# A nanobody interface on a phage gp6-like head-tail connector protein

The surface covered by the nanobody consisted of several helices and a short loop on a phage gp6-like head-tail connector protein from Bacillales. Binding was never measured, and all structures and outcomes described here were computed predictions.

Target sequence: MDLELLKGFLRIDGSEDDEILAALITSAKNKMLRAGVPEPKDEGSKAQYDIAIMMQVKLEYDPLTGIEIDRLNKAITGTILQLREYGGERDSDIQSSKDIP

Starting nanobody sequence: EVQLVESGGGVVQPGGSLRLSCAASGFTVSRYQIYWYRQAAGIERELIASIQRFGKISYVDSVKGRFTISRDNSENTMYLQMNSLRAEDTGLYYCAALDPGGLTDLLGLYEIYWGQGTLVTVSS

This is the structural model for those sequences.
Amino acid sequence: MDLELLKGFLRIDGSEDDEILAALITSAKNKMLRAGVPEPKDEGSKAQYDIAIMMQVKLEYDPLTGIEIDRLNKAITGTILQLREYGGERDSDIQSSKDIP
Amino acid sequence: EVQLVESGGGVVQPGGSLRLSCAASGFTVSRYQIYWYRQAAGIERELIASIQRFGKISYVDSVKGRFTISRDNSENTMYLQMNSLRAEDTGLYYCAALDPGGLTDLLGLYEIYWGQGTLVTVSS
């Protein structure tokens, strides 16, 4: 993922946070992998993947309203589920983070 | 298991001060992004202050210079110091914490936890 694309998405003009942004990209990619979504090879899935990375960075970088946080969480989760389906993995079980034993 | 409990709300005159506390249990506040929101009657909840990952602090313009967000990691507690209070600051104040993740769980990637709120009334 291109750092300049991310900075455009976040509306950042300078370079002071470039190291922090690069660390957030790496962190987001690791989270995608742990969620069962490796970086896609095809261009269409790659575009969706990059959007999910940028949304995760936005959650961690920008001050957000509760509505924005809720919308971003839902969008990220939906994109992960979609990418797992297209990535050849069968997504048969999805558990809520609120599951009570 | 994870809980946020606000306290410190009350009735205060315009120009007065209050300090809100948000005690956390079930997680360590130093690892989370923390927020204060407020909600006046009939209005959507408004973000007023935050501490983001890597310590970046932000405020909405209406509270800049008057409110200070902080955390005390030894007490596992977040604070909002409110000075120079105005009638329009009246509302229910919520703390919130966002888990930035590190999860292996698909549906718990970015969890947000909310307190129940503490009431602040600024009246003459």

Numbering ran sequentially along each chain, without an antibody scheme. Each trial altered the working design, the best nanobody so far, and was compared with it.

## CDR3 and CDR2 along the helices and loop

Trial 1 made the change I112L in CDR3, where isoleucine lay against target I69. Predicted affinity rose, and the change was kept. Leucine met the same partner, so its different branching may simply have fitted this hydrophobic spot better.

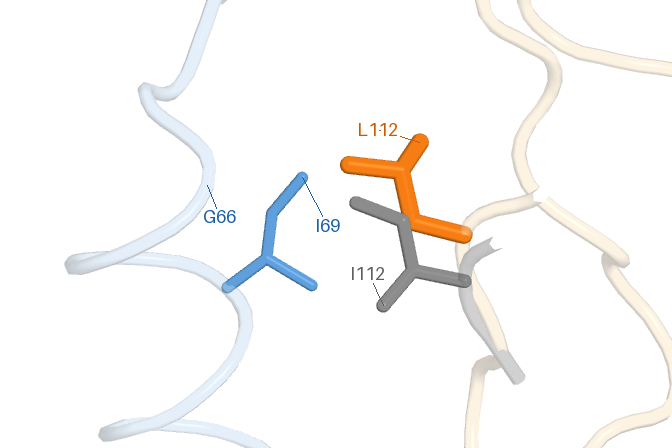
I112L beside target G66 and I69, with the old side chain gray, the new one orange and target residues blue. Each close-up shows one of several predicted models, with close polar atoms joined by dashes; the text goes by what most predictions agree on, which may be fewer bonds.

Trial 2 introduced Q52R/P100I. In CDR2, Q52 had touched target Y61 and hydrogen-bonded to the target backbone at Y61 and D62; in CDR3, the P100 backbone bonded to target K31. The calculation favored the pair, which was carried forward. R52 kept the Y61 bond and stretched along target Y61, D62 and P63, while I100 added packing against target E60. Either gain in coverage could have helped.

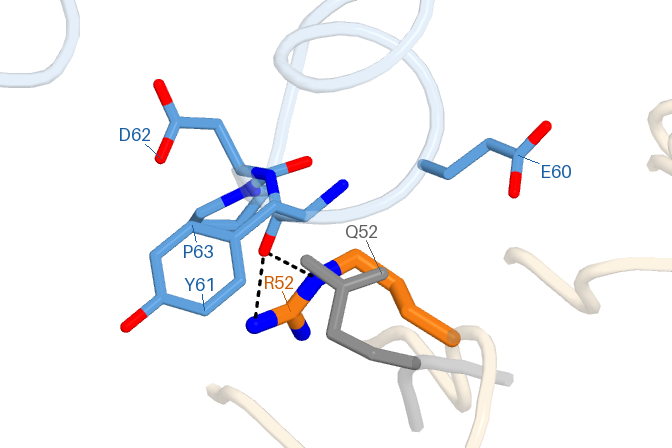
Q52R with target E60, Y61, D62 and P63.

In trial 3, L106W/E111K replaced CDR3 residues that only grazed target A35 and N73, respectively. Predicted binding improved, and both changes were retained. W106 rested on target A35, I80, L81 and R84, whereas K111 had no lasting contact. The broad indole plausibly suited this largely hydrophobic patch, although it was not tested alone.

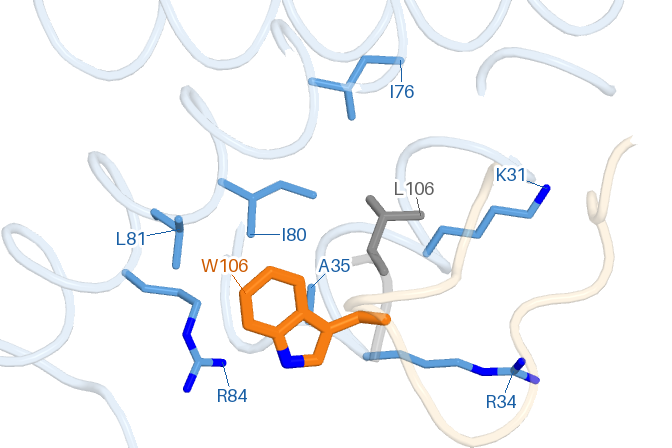
L106W among target A35, I80, L81 and R84.

## CDR2 and the region around target E60

Trial 4 tested R53K. The arginine had touched target L24, hydrogen-bonded to target S27 and formed a salt bridge with target E60, close to the like charge of target K31. Predicted affinity fell sharply. Lysine found no steady partner, and neighboring R52 and F54 lost some packing, suggesting that positive charge alone was insufficient here.

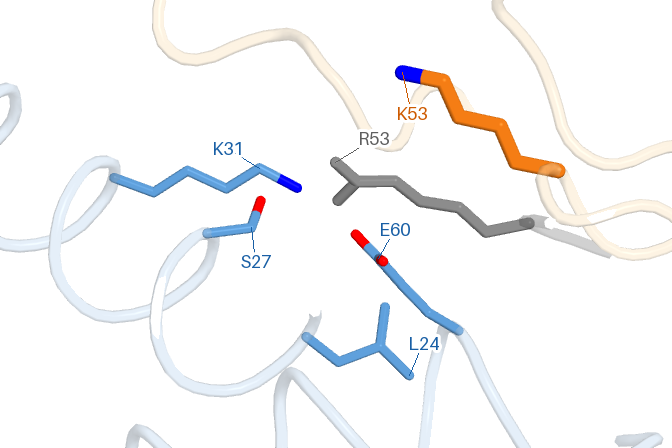
R53K near target L24, S27, K31 and E60.

Trial 5 applied S58R to a serine that sat against target P63. The calculation strongly disfavored it and could not place the nanobody reliably. Arginine may have been too bulky for this close approach to the loop.

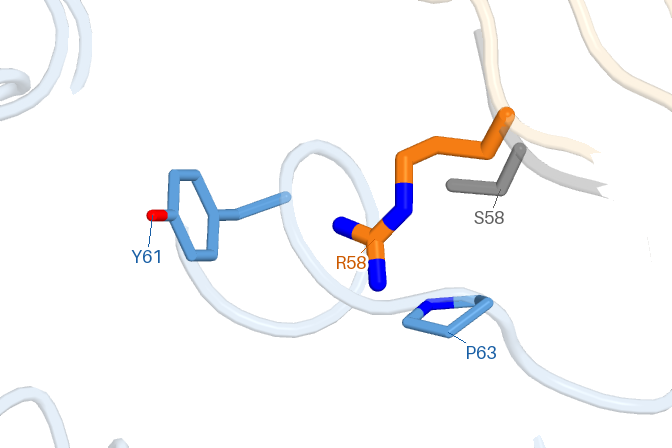
S58R beside target Y61 and P63.

Trial 6 combined K56V/S58R/L107H. K56 had formed a salt bridge with target D17, S58 touched target P63, and L107 had no stable contact. The variant was far inferior by the score. R58 took over the salt bridge, while V56 and H107 merely brushed target I20 and T77, respectively. Packing on target L64 and I69 was lost, again consistent with arginine disturbing the fit around the loop.

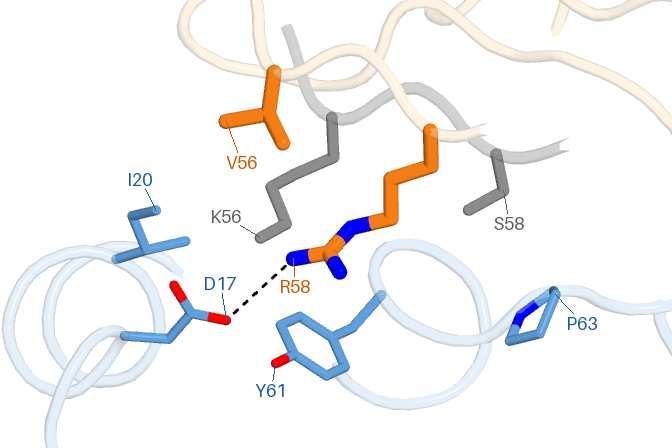
S58R and K56V with target D17, I20, Y61 and P63.

In trial 7, I100L/K111E altered the isoleucine that contacted target K31 and E60, along with a lysine that had no partner. Predicted binding was greatly reduced. Contacts at both positions stayed the same, but R52 lost packing on target Y61 and D62, and R53 on target L24. The cost therefore seemed indirect and could have come from either change.

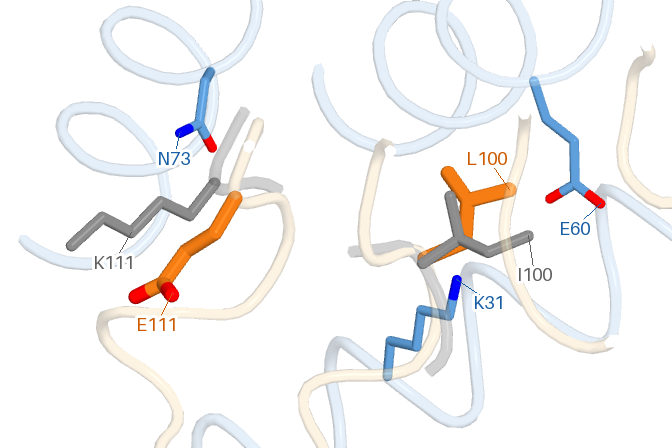
I100L and K111E with target K31, E60 and N73.

Trial 8, S58P/I100L, changed the serine against target P63 and the isoleucine against target E60. Predicted affinity dropped steeply. P58 lost touch with the target; L100 kept its contacts, but R52 and R53 again shed packing. This recurrence suggested that leucine at position 100 unsettled CDR2, though proline could also have distorted the backbone.

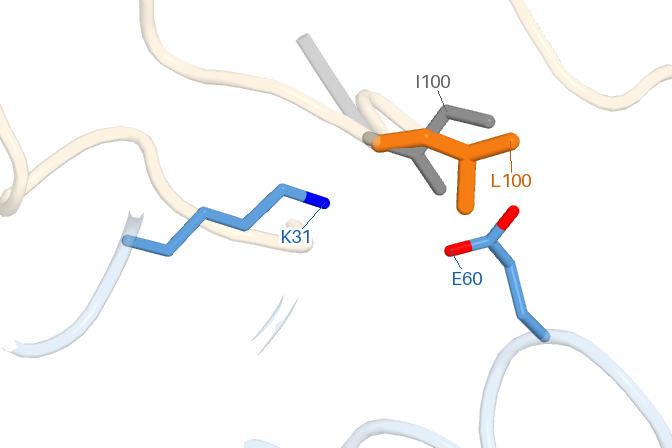
I100L beside target K31 and E60.

Trial 9 used R52E to reverse the charge lying along target Y61, D62 and P63. The result was much inferior by the score, and no reliable binding geometry emerged. Repulsion from the acidic target residues E60 and D62 was a likely cause.

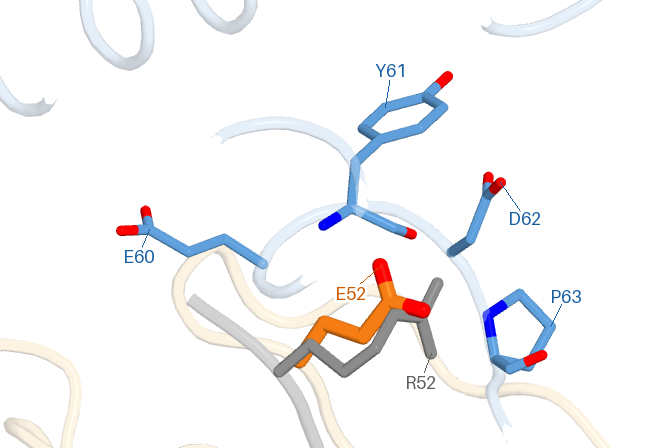
R52E with target E60, Y61, D62 and P63.

## CDR3 on the helical face, and CDR1

Trial 10 introduced L103F/L107Y/L109K. L103 had leaned on target R34 and L109 on target K31, while L107 was unengaged. The calculation heavily disfavored the combination. F103 spread over target N30, K31 and R34, Y107 remained free, and K109 left target K31 and only skimmed target N73. Placing one lysine beside another may have outweighed the added aromatic contact.

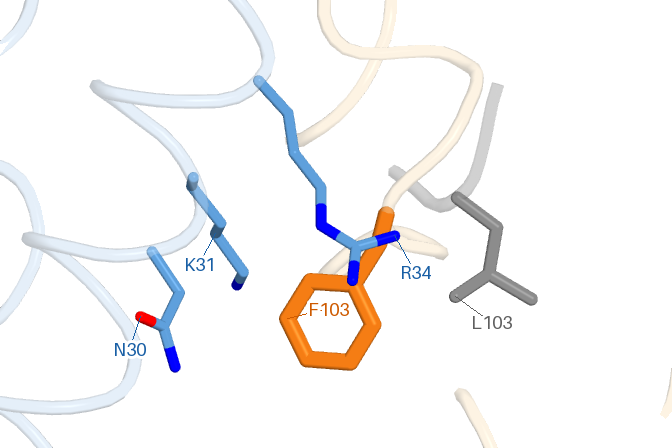
L103F with target N30, K31 and R34.

In trial 11, W106I/G108L replaced the tryptophan covering target A35, I80, L81 and R84, and a glycine with no steady contact. Predicted binding was reduced, though less severely. I106 reached only target I80 and L81, and L108 gained nothing, so the smaller side chain at 106 probably left the patch underfilled.

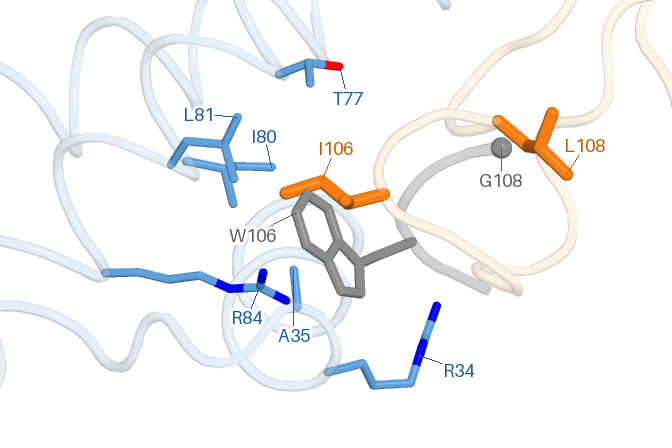
W106I and G108L with target A35, I80, L81 and R84.

Trial 12 tested Q33A/W106L. Q33, in CDR1, had hydrogen-bonded to the backbone of target L59 and touched target E60, while W106 covered the patch around target I80. Predicted affinity fell markedly, and the complex could not be modelled with confidence. Since earlier designs had accommodated L106, suspicion fell on the lost glutamine amide.

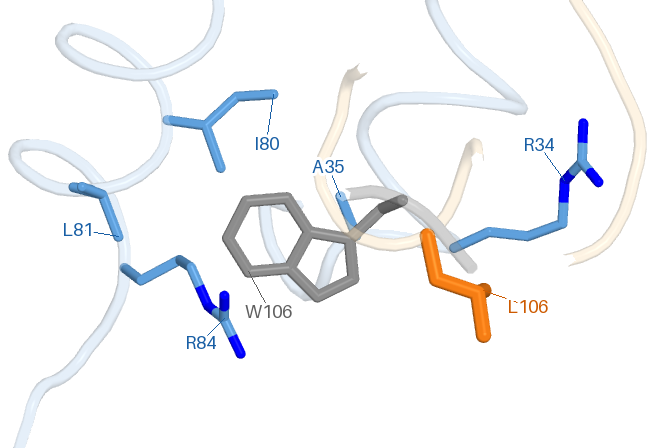
W106L among target A35, I80, L81 and R84.

Trial 13 revisited those same contacts with Q33G/W106I. It was strongly disfavored by the calculation, again without a dependable placement. I106 had still allowed a modelled interface in trial 11, which pointed to a role for Q33, although that residue was never changed alone.

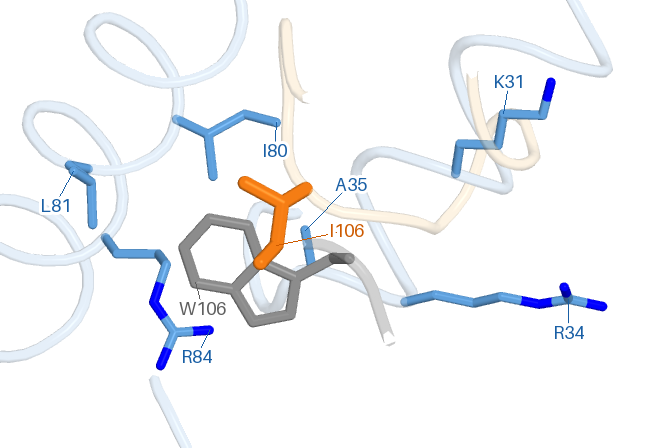
W106I, laid onto the earlier design's pose, with target A35, I80, L81 and R84.

## Around target L24, R34, E60 and Y61

Trial 14 applied V29L/K56L/L103Y to the working design, still that of trial 3. V29 had no regular partner, K56 paired with target D17, and L103 touched target R34. The variant was superior by the score and was adopted. L56 traded the salt bridge for packing on target Y61, Y103 lightly touched target K31 and R34, and L29 stayed off the interface. Nonpolar contact with the aromatic ring may have been worth more than the ion pair, but the changes were not separated.

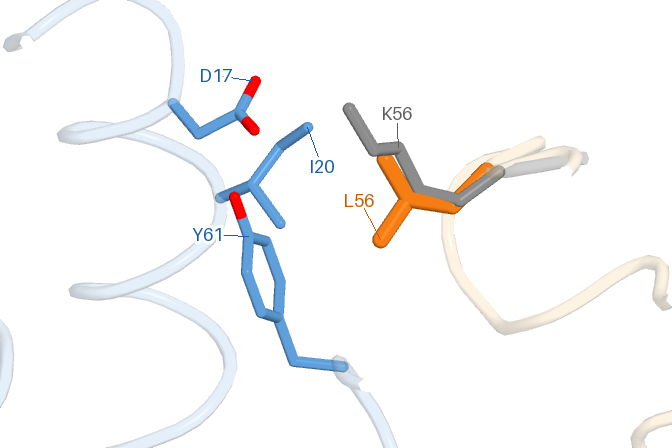
K56L with target D17, I20 and Y61.

Trial 15 made R31D/I34V/R53V. The two CDR1 residues had no stable contacts, whereas R53 engaged target L24, S27 and E60 near target K31. Predicted affinity rose, and all three changes were kept. V53 nestled against target L24 and E60, D31 and V34 remained unengaged, and Y103 gained hydrogen bonds to target R34. Unlike lysine in trial 4, valine preserved packing while removing a like charge, a possible reason for the gain.

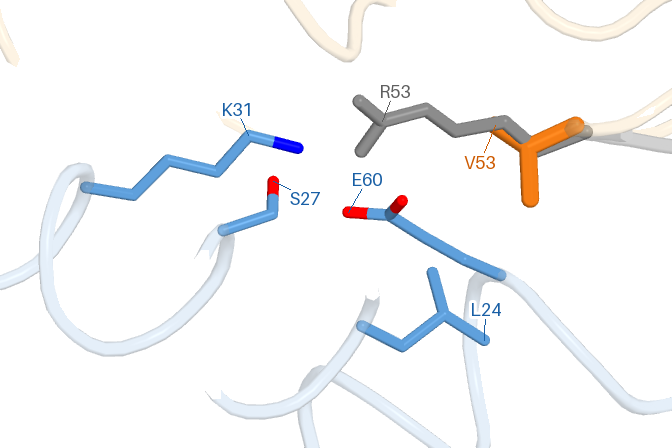
R53V near target L24, S27, K31 and E60.

Trial 16, Q33Y/I100Y, enlarged two residues that rested on target E60, with Q33 by then also bonding to its backbone. Predicted binding was sharply reduced. Both tyrosines still touched target E60, and Y33 hydrogen-bonded to it, but R52, V53 and F54 lost packing on target Y61, E60 and L24, respectively. The two rings probably crowded CDR2 away.

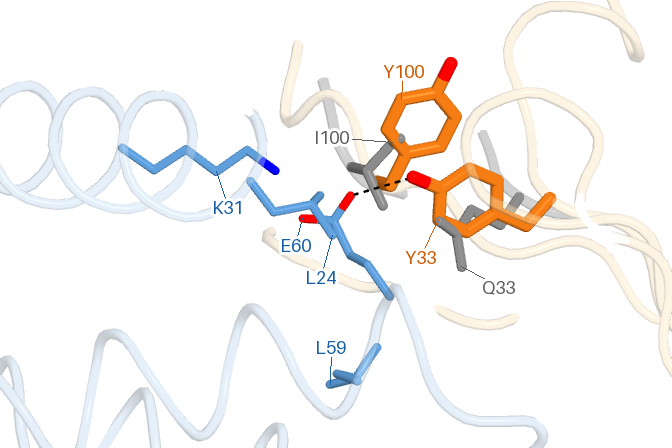
Q33Y and I100Y with target L24, K31, L59 and E60.

## The interface as a whole

The best design came from trial 15. It was far superior to the start by the score, with a confidently predicted interface, and carried V29L/R31D/I34V/Q52R/R53V/K56L/P100I/L103Y/L106W/E111K/I112L.

Final sequence: EVQLVESGGGVVQPGGSLRLSCAASGFTLSDYQVYWYRQAAGIERELIASIRVFGLISYVDSVKGRFTISRDNSENTMYLQMNSLRAEDTGLYYCAALDIGGYTDWLGLYKLYWGQGTLVTVSS

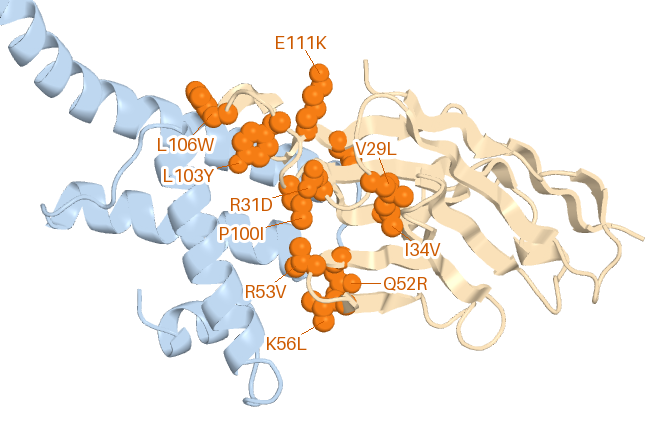
The final complex, with the target pale blue, the binder pale orange and side chains that differ from the start as orange spheres.

The predictions favored close packing around the target stretch from E60 to P63. On the binder, this meant glutamine at 33 for a bond to the target backbone, arginine at 52, a small serine at 58, and aliphatic residues at 53, 56 and 100. Along the helices, they favored a large aromatic at 106 and leucines at 109 and 112. Binder Y110, bonded to target Q56, E60 and N73, also carried the modelled interface, as did binder Y35, Y37, L47, F54 and W114, though none was varied.

The clearest choices to avoid were glutamate at 52, lysine at 53 and arginine at 58, each tested alone. Combined changes also argued, less directly, against shrinking 33 or 106, tyrosines at both 33 and 100, proline at 58, leucine at 100 and lysine at 109.